The surface this binder covers is mostly helix, with a short stretch of loop. Alanines, a valine and a tyrosine form a nonpolar patch, bordered by a glutamate, a lysine and several amide side chains. It belongs to a late competence development ComFB family protein from Bacillaceae, and the binder is an antibody Fv. All structures and changes in binding here come from computation, not measurement.

Target sequence: MKVFNAMEPLVAEAINDNWSEFNLPCKCEQCKNDVFALTLNNIQPRYVSKDSGMAYVRAQYFNKQMMANIYVKIAEAVNIVAKNPQCANFQRN

Starting binder: VH: DVQLKQSGPGLVQPSQSLSITCTVSGFSLSDYSVHWVRQSPGKGLEWLGVINKKGSTRYNAAFISRLTISKDNSKSQVFFKMNSLQANDTGIYYCGRIILLDAIAYWGQGTSVTVSS VL: DIQMTQTTSSLSASLGDRVTISCRASQDVNNWLNWYQQKPDGTVKLLIYYSSILQSGVPSRFSGSGSGTDYSLTISNLEQEDIATYFCQQIDIYPSTFGGGTKLEIK

A model of the two together, with the target as the first chain:
């Protein structure tokens, strides 16, 4: 059985499009993936089994209020990672 | 390095037109909307209008009859033109670029406009 | 149009104080509420957007809260550089509208 979380490409796109605007002490790929993972774990997933399901979910996020809720979760994740980065640049011992 | 630099002298005679050019750098006008806001002694801060990344405009109804916003993406310039200025149009005019959730995070330096009577 | 009201037009406080500035909308703006700081020289800076998100580079002593029609900006541990006028803005419904401003002075 195979399903896809339609929120993954949506959140990835939102993070990538706005990455330059975020203030983090480290913006390496690990920190970016940490923001991504934290965001996904704090939103409701939208599992689908077909491309039409992916398109349906993406179309719902043209609604500005629904998209705003995603951006809030991204901003929260950025703040968490900024306070305590877990990448090799900041891990000691 | 996002910057918005405004040009245009601020002294205008009554009934004349105001033209301001907002020259942007550090981003493409094909990716971001640009908003115009003014501040006047009588009305405080007023939103005037927006030109979106696709070139579509929306104006505050109070100004729609005399305001035109346009842009040239290849020149990185947004153009603001307002006709028939009167004394109560005196104020500071700003262009601004949005960030996520459409908040205006990057502001031009402002263009001080005086309409002498 | 949505009317935004900042009932306190001027506020005096001491260095180190905690200050709260209020903003009321004439109808629900669904957290589409921004806060701006205008320094005496006229420069404008975004502080808070979507009611509570802190803008990049803004000190953490600034915070925003509220929902519906009632919103607040809080400045903890007031510093000399915080002398400015503070404006709320709704962007839920066109035309976007601003509050009248609250001028903060250090006594």

Binder residues are marked HC (heavy chain) or LC (light chain), and unmarked residues are the target's. Numbering runs sequentially along each chain.

At the start, HC L100 and HC L101, with LC W32, LC Y50 and LC I53, cover A68, Y71, V72 and A75. HC R97 and HC Y106 hold E21, LC D92 pairs with K64, and LC N30, LC W32 and LC Y50 hydrogen-bond to Q65.

In the first round, HC Y32H appears to have little effect on predicted binding. The tyrosine in CDR-H1 only grazes D17, whereas histidine rests against E21. HC L100 spreads onto N18, F22 and A75, but HC R97 loses its salt bridge to E21, so gain and loss may cancel. The starting design remains the current lead.

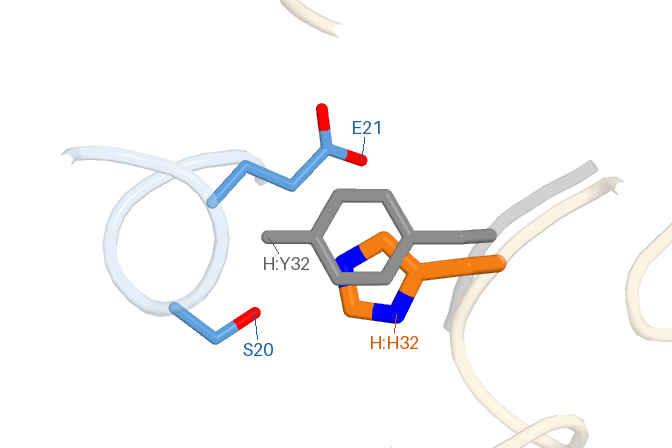
HC Y32H near S20 and E21, with the old binder overlaid on the new pose, the old side chain gray, the new one orange and target residues blue. Only one of the repeated predictions is pictured each time, with dashes for its possible hydrogen bonds; a bond that most other predictions lack is treated as absent in the text.

The binder is next altered by HC L100K, and its predicted grip loosens. The CDR-H3 leucine lies against Y71. Lysine keeps that contact, reaches N18 and forms a salt bridge with E21, while LC Y50 gains a hydrogen bond to N69. However, LC D92 lets go of K64, which may cost more than the new contacts return.

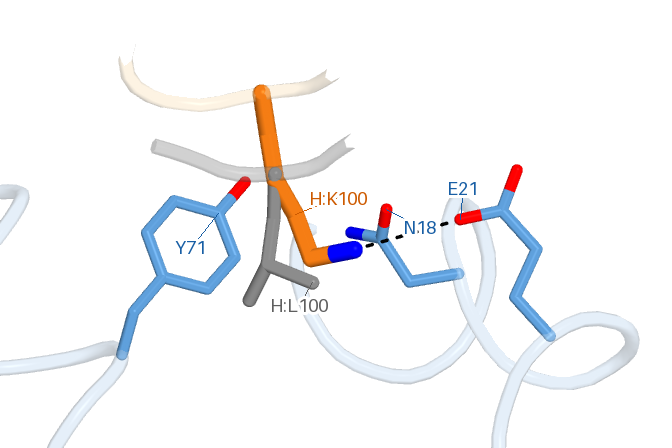
HC L100K with N18, E21 and Y71.

HC D102P is flagged for a possible large loss of computed affinity. The aspartate has no stable contact with the target, yet the proline variant cannot be placed reliably. Contacts do not explain this, though proline restricts the backbone and may distort CDR-H3.

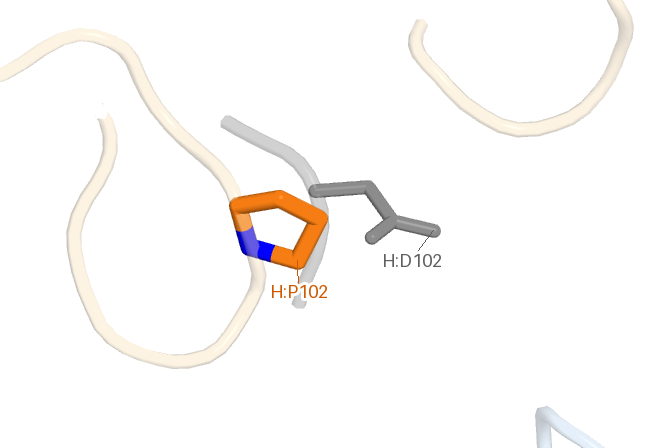
HC D102P, with no target residue near enough to draw.

The double swap HC L100A/L101I appears to impair predicted binding severely. The two leucines cover Y71 and A68, and without them no convincing complex emerges. Alanine shortens the reach and isoleucine branches closer to the backbone, so either could spoil the fit.

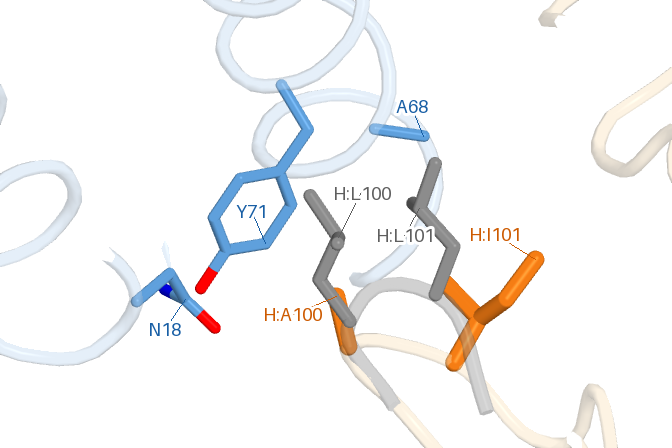
HC L100A/L101I laid onto the earlier pose, with N18, A68 and Y71.

With LC N30R, the modelled grip tightens. This CDR-L1 position keeps its backbone hydrogen bond to Q65, and the arginine brings a positive charge close to K64. Like charges ordinarily repel, so the contacts leave the gain unexplained. The swap is carried forward into the current lead.

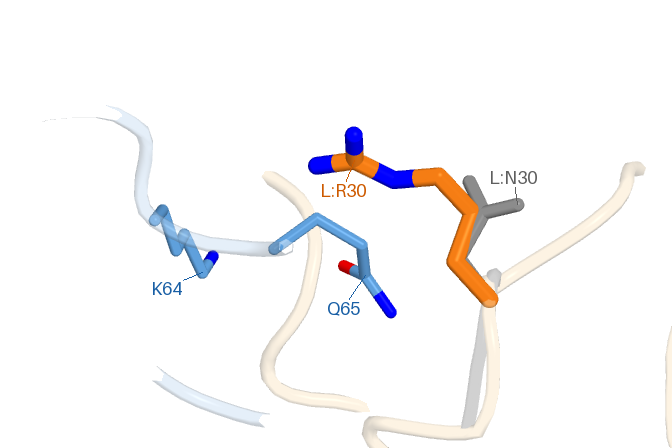
LC N30R beside K64 and Q65.

HC L100K, tried on this new background, signals a possible drop in predicted affinity. Lysine again adds N18 and a salt bridge with E21 to the leucine's contact with Y71. This time HC Y106 loses its hydrogen bond to E21, and LC S56 trades N23 for the E21 backbone. In both backgrounds, the added charge seems to unsettle existing polar contacts.

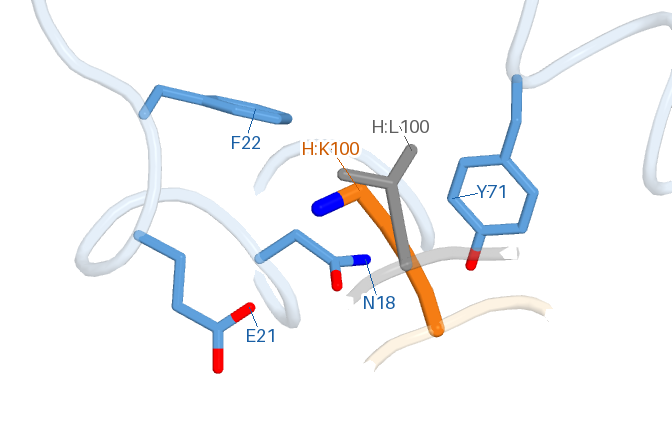
HC L100K among N18, E21, F22 and Y71.

HC R97L appears to weaken computed binding greatly. Arginine at the base of CDR-H3 forms a salt bridge with E21, whereas leucine finds no lasting partner, and the hydrogen bond from HC Y106 goes too. HC Y32 settles against E21, but packing is probably a poor substitute for a countercharge.

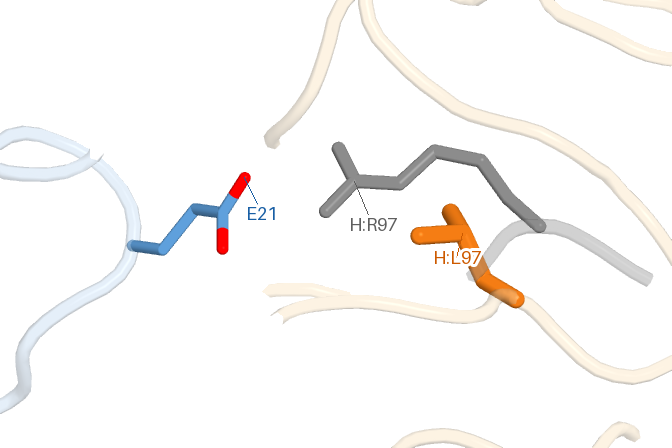
HC R97L and E21.

The next round alters the binder by LC Y50D, and its predicted hold slackens sharply. The CDR-L2 tyrosine hydrogen-bonds to Q65 while lying over A68 and V72. The aspartate variant has no dependable binding mode, plausibly because a short, charged side chain cannot cover that nonpolar surface.

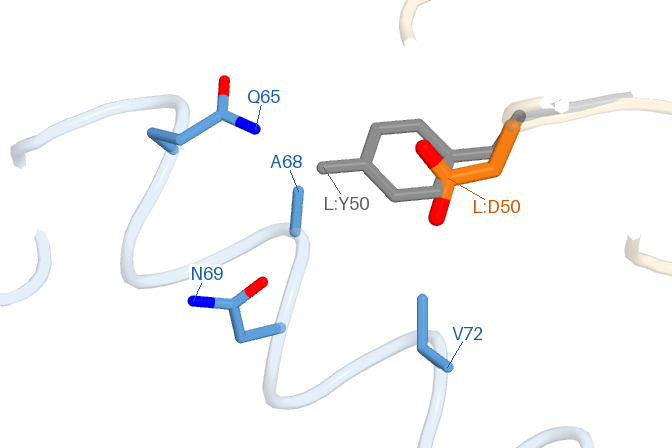
LC Y50D laid onto the earlier pose, with Q65, A68, N69 and V72.

For LC D92L, the prediction flags a possible steep fall in affinity. The CDR-L3 aspartate holds K64 through a salt bridge and a backbone hydrogen bond. With leucine, the binder's placement becomes uncertain, suggesting that the lysine needs its acidic partner.

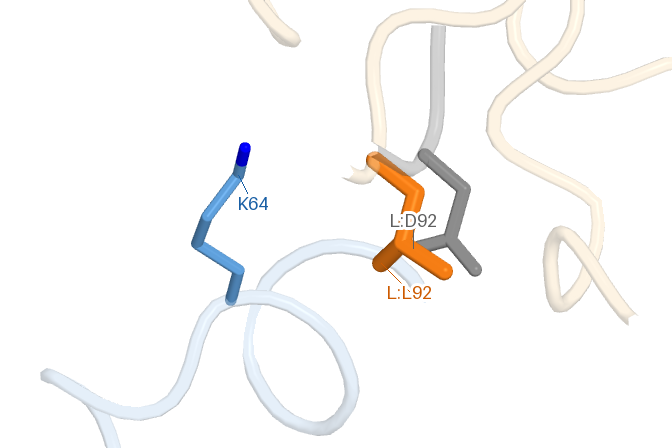
LC D92L and K64.

LC Y50I appears to impair modelled binding heavily. Isoleucine keeps the tyrosine's contact with V72 but misses A68 and Q65. The binder shifts, bringing CDR-H1 onto S20 and E21, while HC R97 parts from E21, HC L100 from Y71 and HC L101 from A68. Nonpolar character alone seems insufficient here, and the tyrosine may help seat both chains.

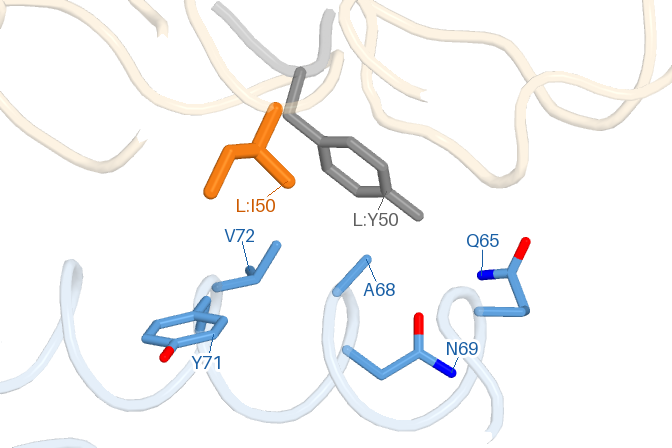
LC Y50I with Q65, A68, N69, Y71 and V72.

Altered by LC Y50M/I53M, the binder is predicted to grip far more loosely. LC M50 retains only V72, and LC M53 touches V72 and E76 where isoleucine touched V72 and A75. E21 passes from HC R97 and HC Y106 to HC K53 and HC Y32. The swaps cannot be separated, though the result fits the other replacements of LC Y50.

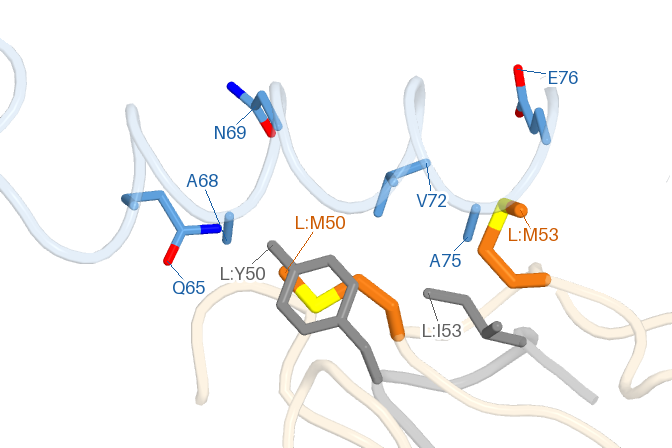
LC Y50M/I53M with Q65, A68, N69, V72, A75 and E76.

The pair HC Y32H/LC I53L is flagged for a possible gain in predicted affinity. In the current lead HC Y32 hydrogen-bonds to E21; histidine keeps that bond and also presses against the glutamate, while HC Y106 loses its own bond there. LC L53 stays on V72 but leaves A75. The histidine alone made little difference on an earlier background and the leucine is untested alone, so neither can take the credit. Both join the current lead.

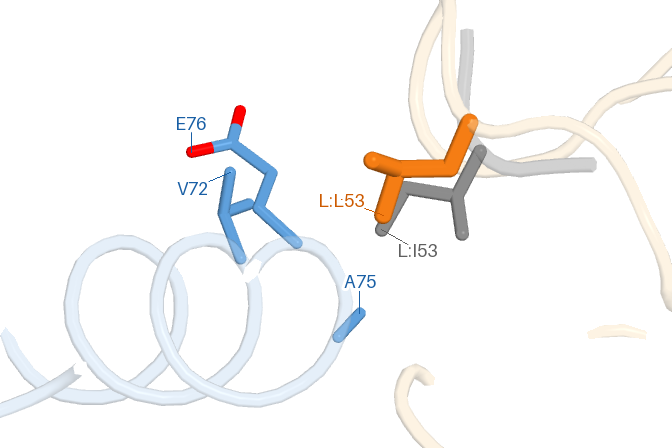
LC I53L with V72, A75 and E76.

LC W32F/I91S appears to reduce computed binding. Phenylalanine in CDR-L1 still lies on K64 and A68 but lacks the ring NH with which tryptophan can bond to Q65. Serine in CDR-L3 preserves the isoleucine's backbone bond to K64. That lysine switches its salt bridge from LC D92 to HC D102, and LC R30 and HC H32 lose their hydrogen bonds to the target. Poorer engagement of Q65 is a plausible cause, although neither swap is isolated.

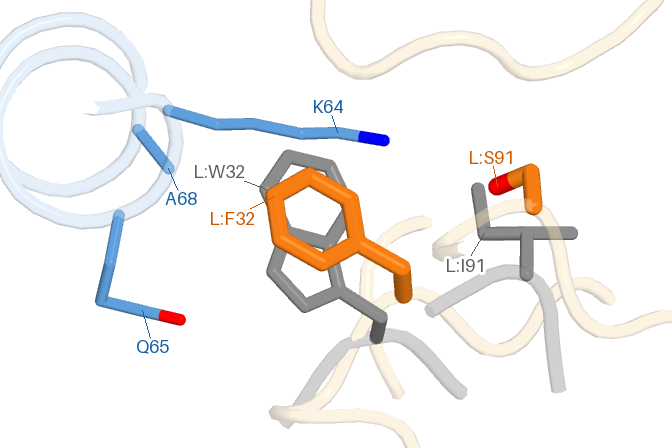
LC W32F/I91S with K64, Q65 and A68.

When the binder takes LC W32E/Y50H, its expected grip becomes much weaker. Glutamate merely brushes K64, Q65 and A68, which the tryptophan covered, and histidine keeps only the tyrosine's contact with V72. The LC R30 bond to Q65 and the LC D92 salt bridge also vanish. Removing both large rings probably leaves this helix poorly covered.

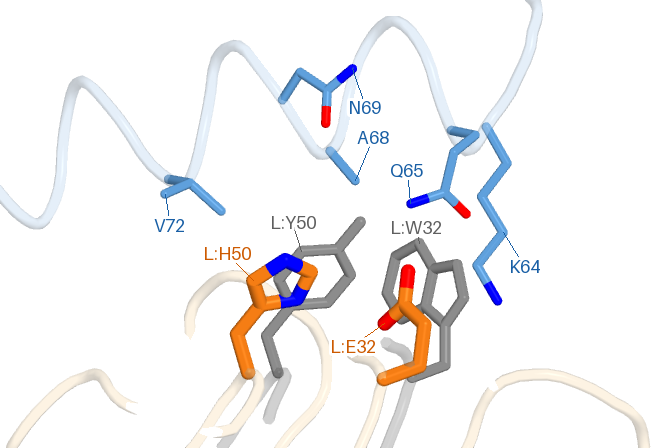
LC W32E/Y50H with K64, Q65, A68, N69 and V72.

HC I99G signals a possible rise in modelled affinity. Isoleucine and glycine alike hardly reach E21, but neighbouring HC L100 now leans on it and HC Y106 regains its hydrogen bond. HC H32 loses its bond to E21, and LC S56 its bond to N23. Glycine may give CDR-H3 the freedom to settle more comfortably. The swap is kept.

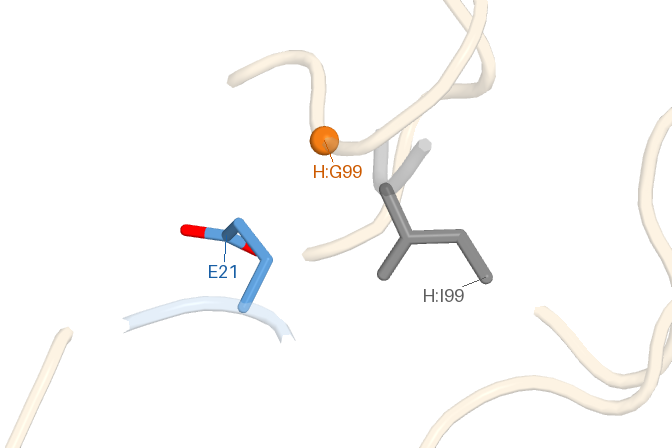
HC I99G near E21.

The best design overall carries HC Y32H/I99G and LC N30R/I53L. It is predicted to bind far better than the start, through a confidently modelled interface.

Final binder: VH: DVQLKQSGPGLVQPSQSLSITCTVSGFSLSDHSVHWVRQSPGKGLEWLGVINKKGSTRYNAAFISRLTISKDNSKSQVFFKMNSLQANDTGIYYCGRIGLLDAIAYWGQGTSVTVSS VL: DIQMTQTTSSLSASLGDRVTISCRASQDVRNWLNWYQQKPDGTVKLLIYYSSLLQSGVPSRFSGSGSGTDYSLTISNLEQEDIATYFCQQIDIYPSTFGGGTKLEIK

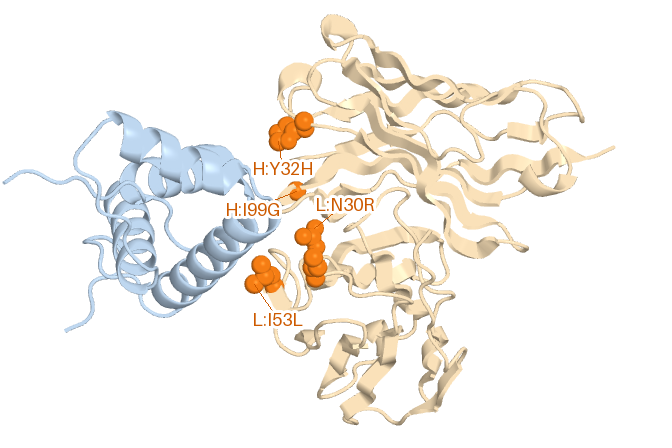
The whole final complex, with the target pale blue, the binder pale orange and side chains that differ from the start as orange spheres.

Against this target, the predictions favor nonpolar cover over A68, Y71, V72 and A75, with specific polar partners around it. LC W32 and LC Y50 supply large aromatic rings that also hydrogen-bond to Q65. Leucines suit HC 101 and LC 53 on that patch, and HC 100, which ends up against N18, E21 and F22. E21 is best served by arginine at HC 97, supported by tyrosine at HC 106. Aspartate at LC 92 is worth retaining, although its pairing with K64 is not among the final design's main contacts.

The predicted gains come from around these anchors: arginine at LC 30, glycine at HC 99, and histidine at HC 32 together with leucine at LC 53. The changes to avoid are smaller replacements for the two light-chain rings, leucine in place of either salt-bridging residue, lysine at HC 100 and proline at HC 102.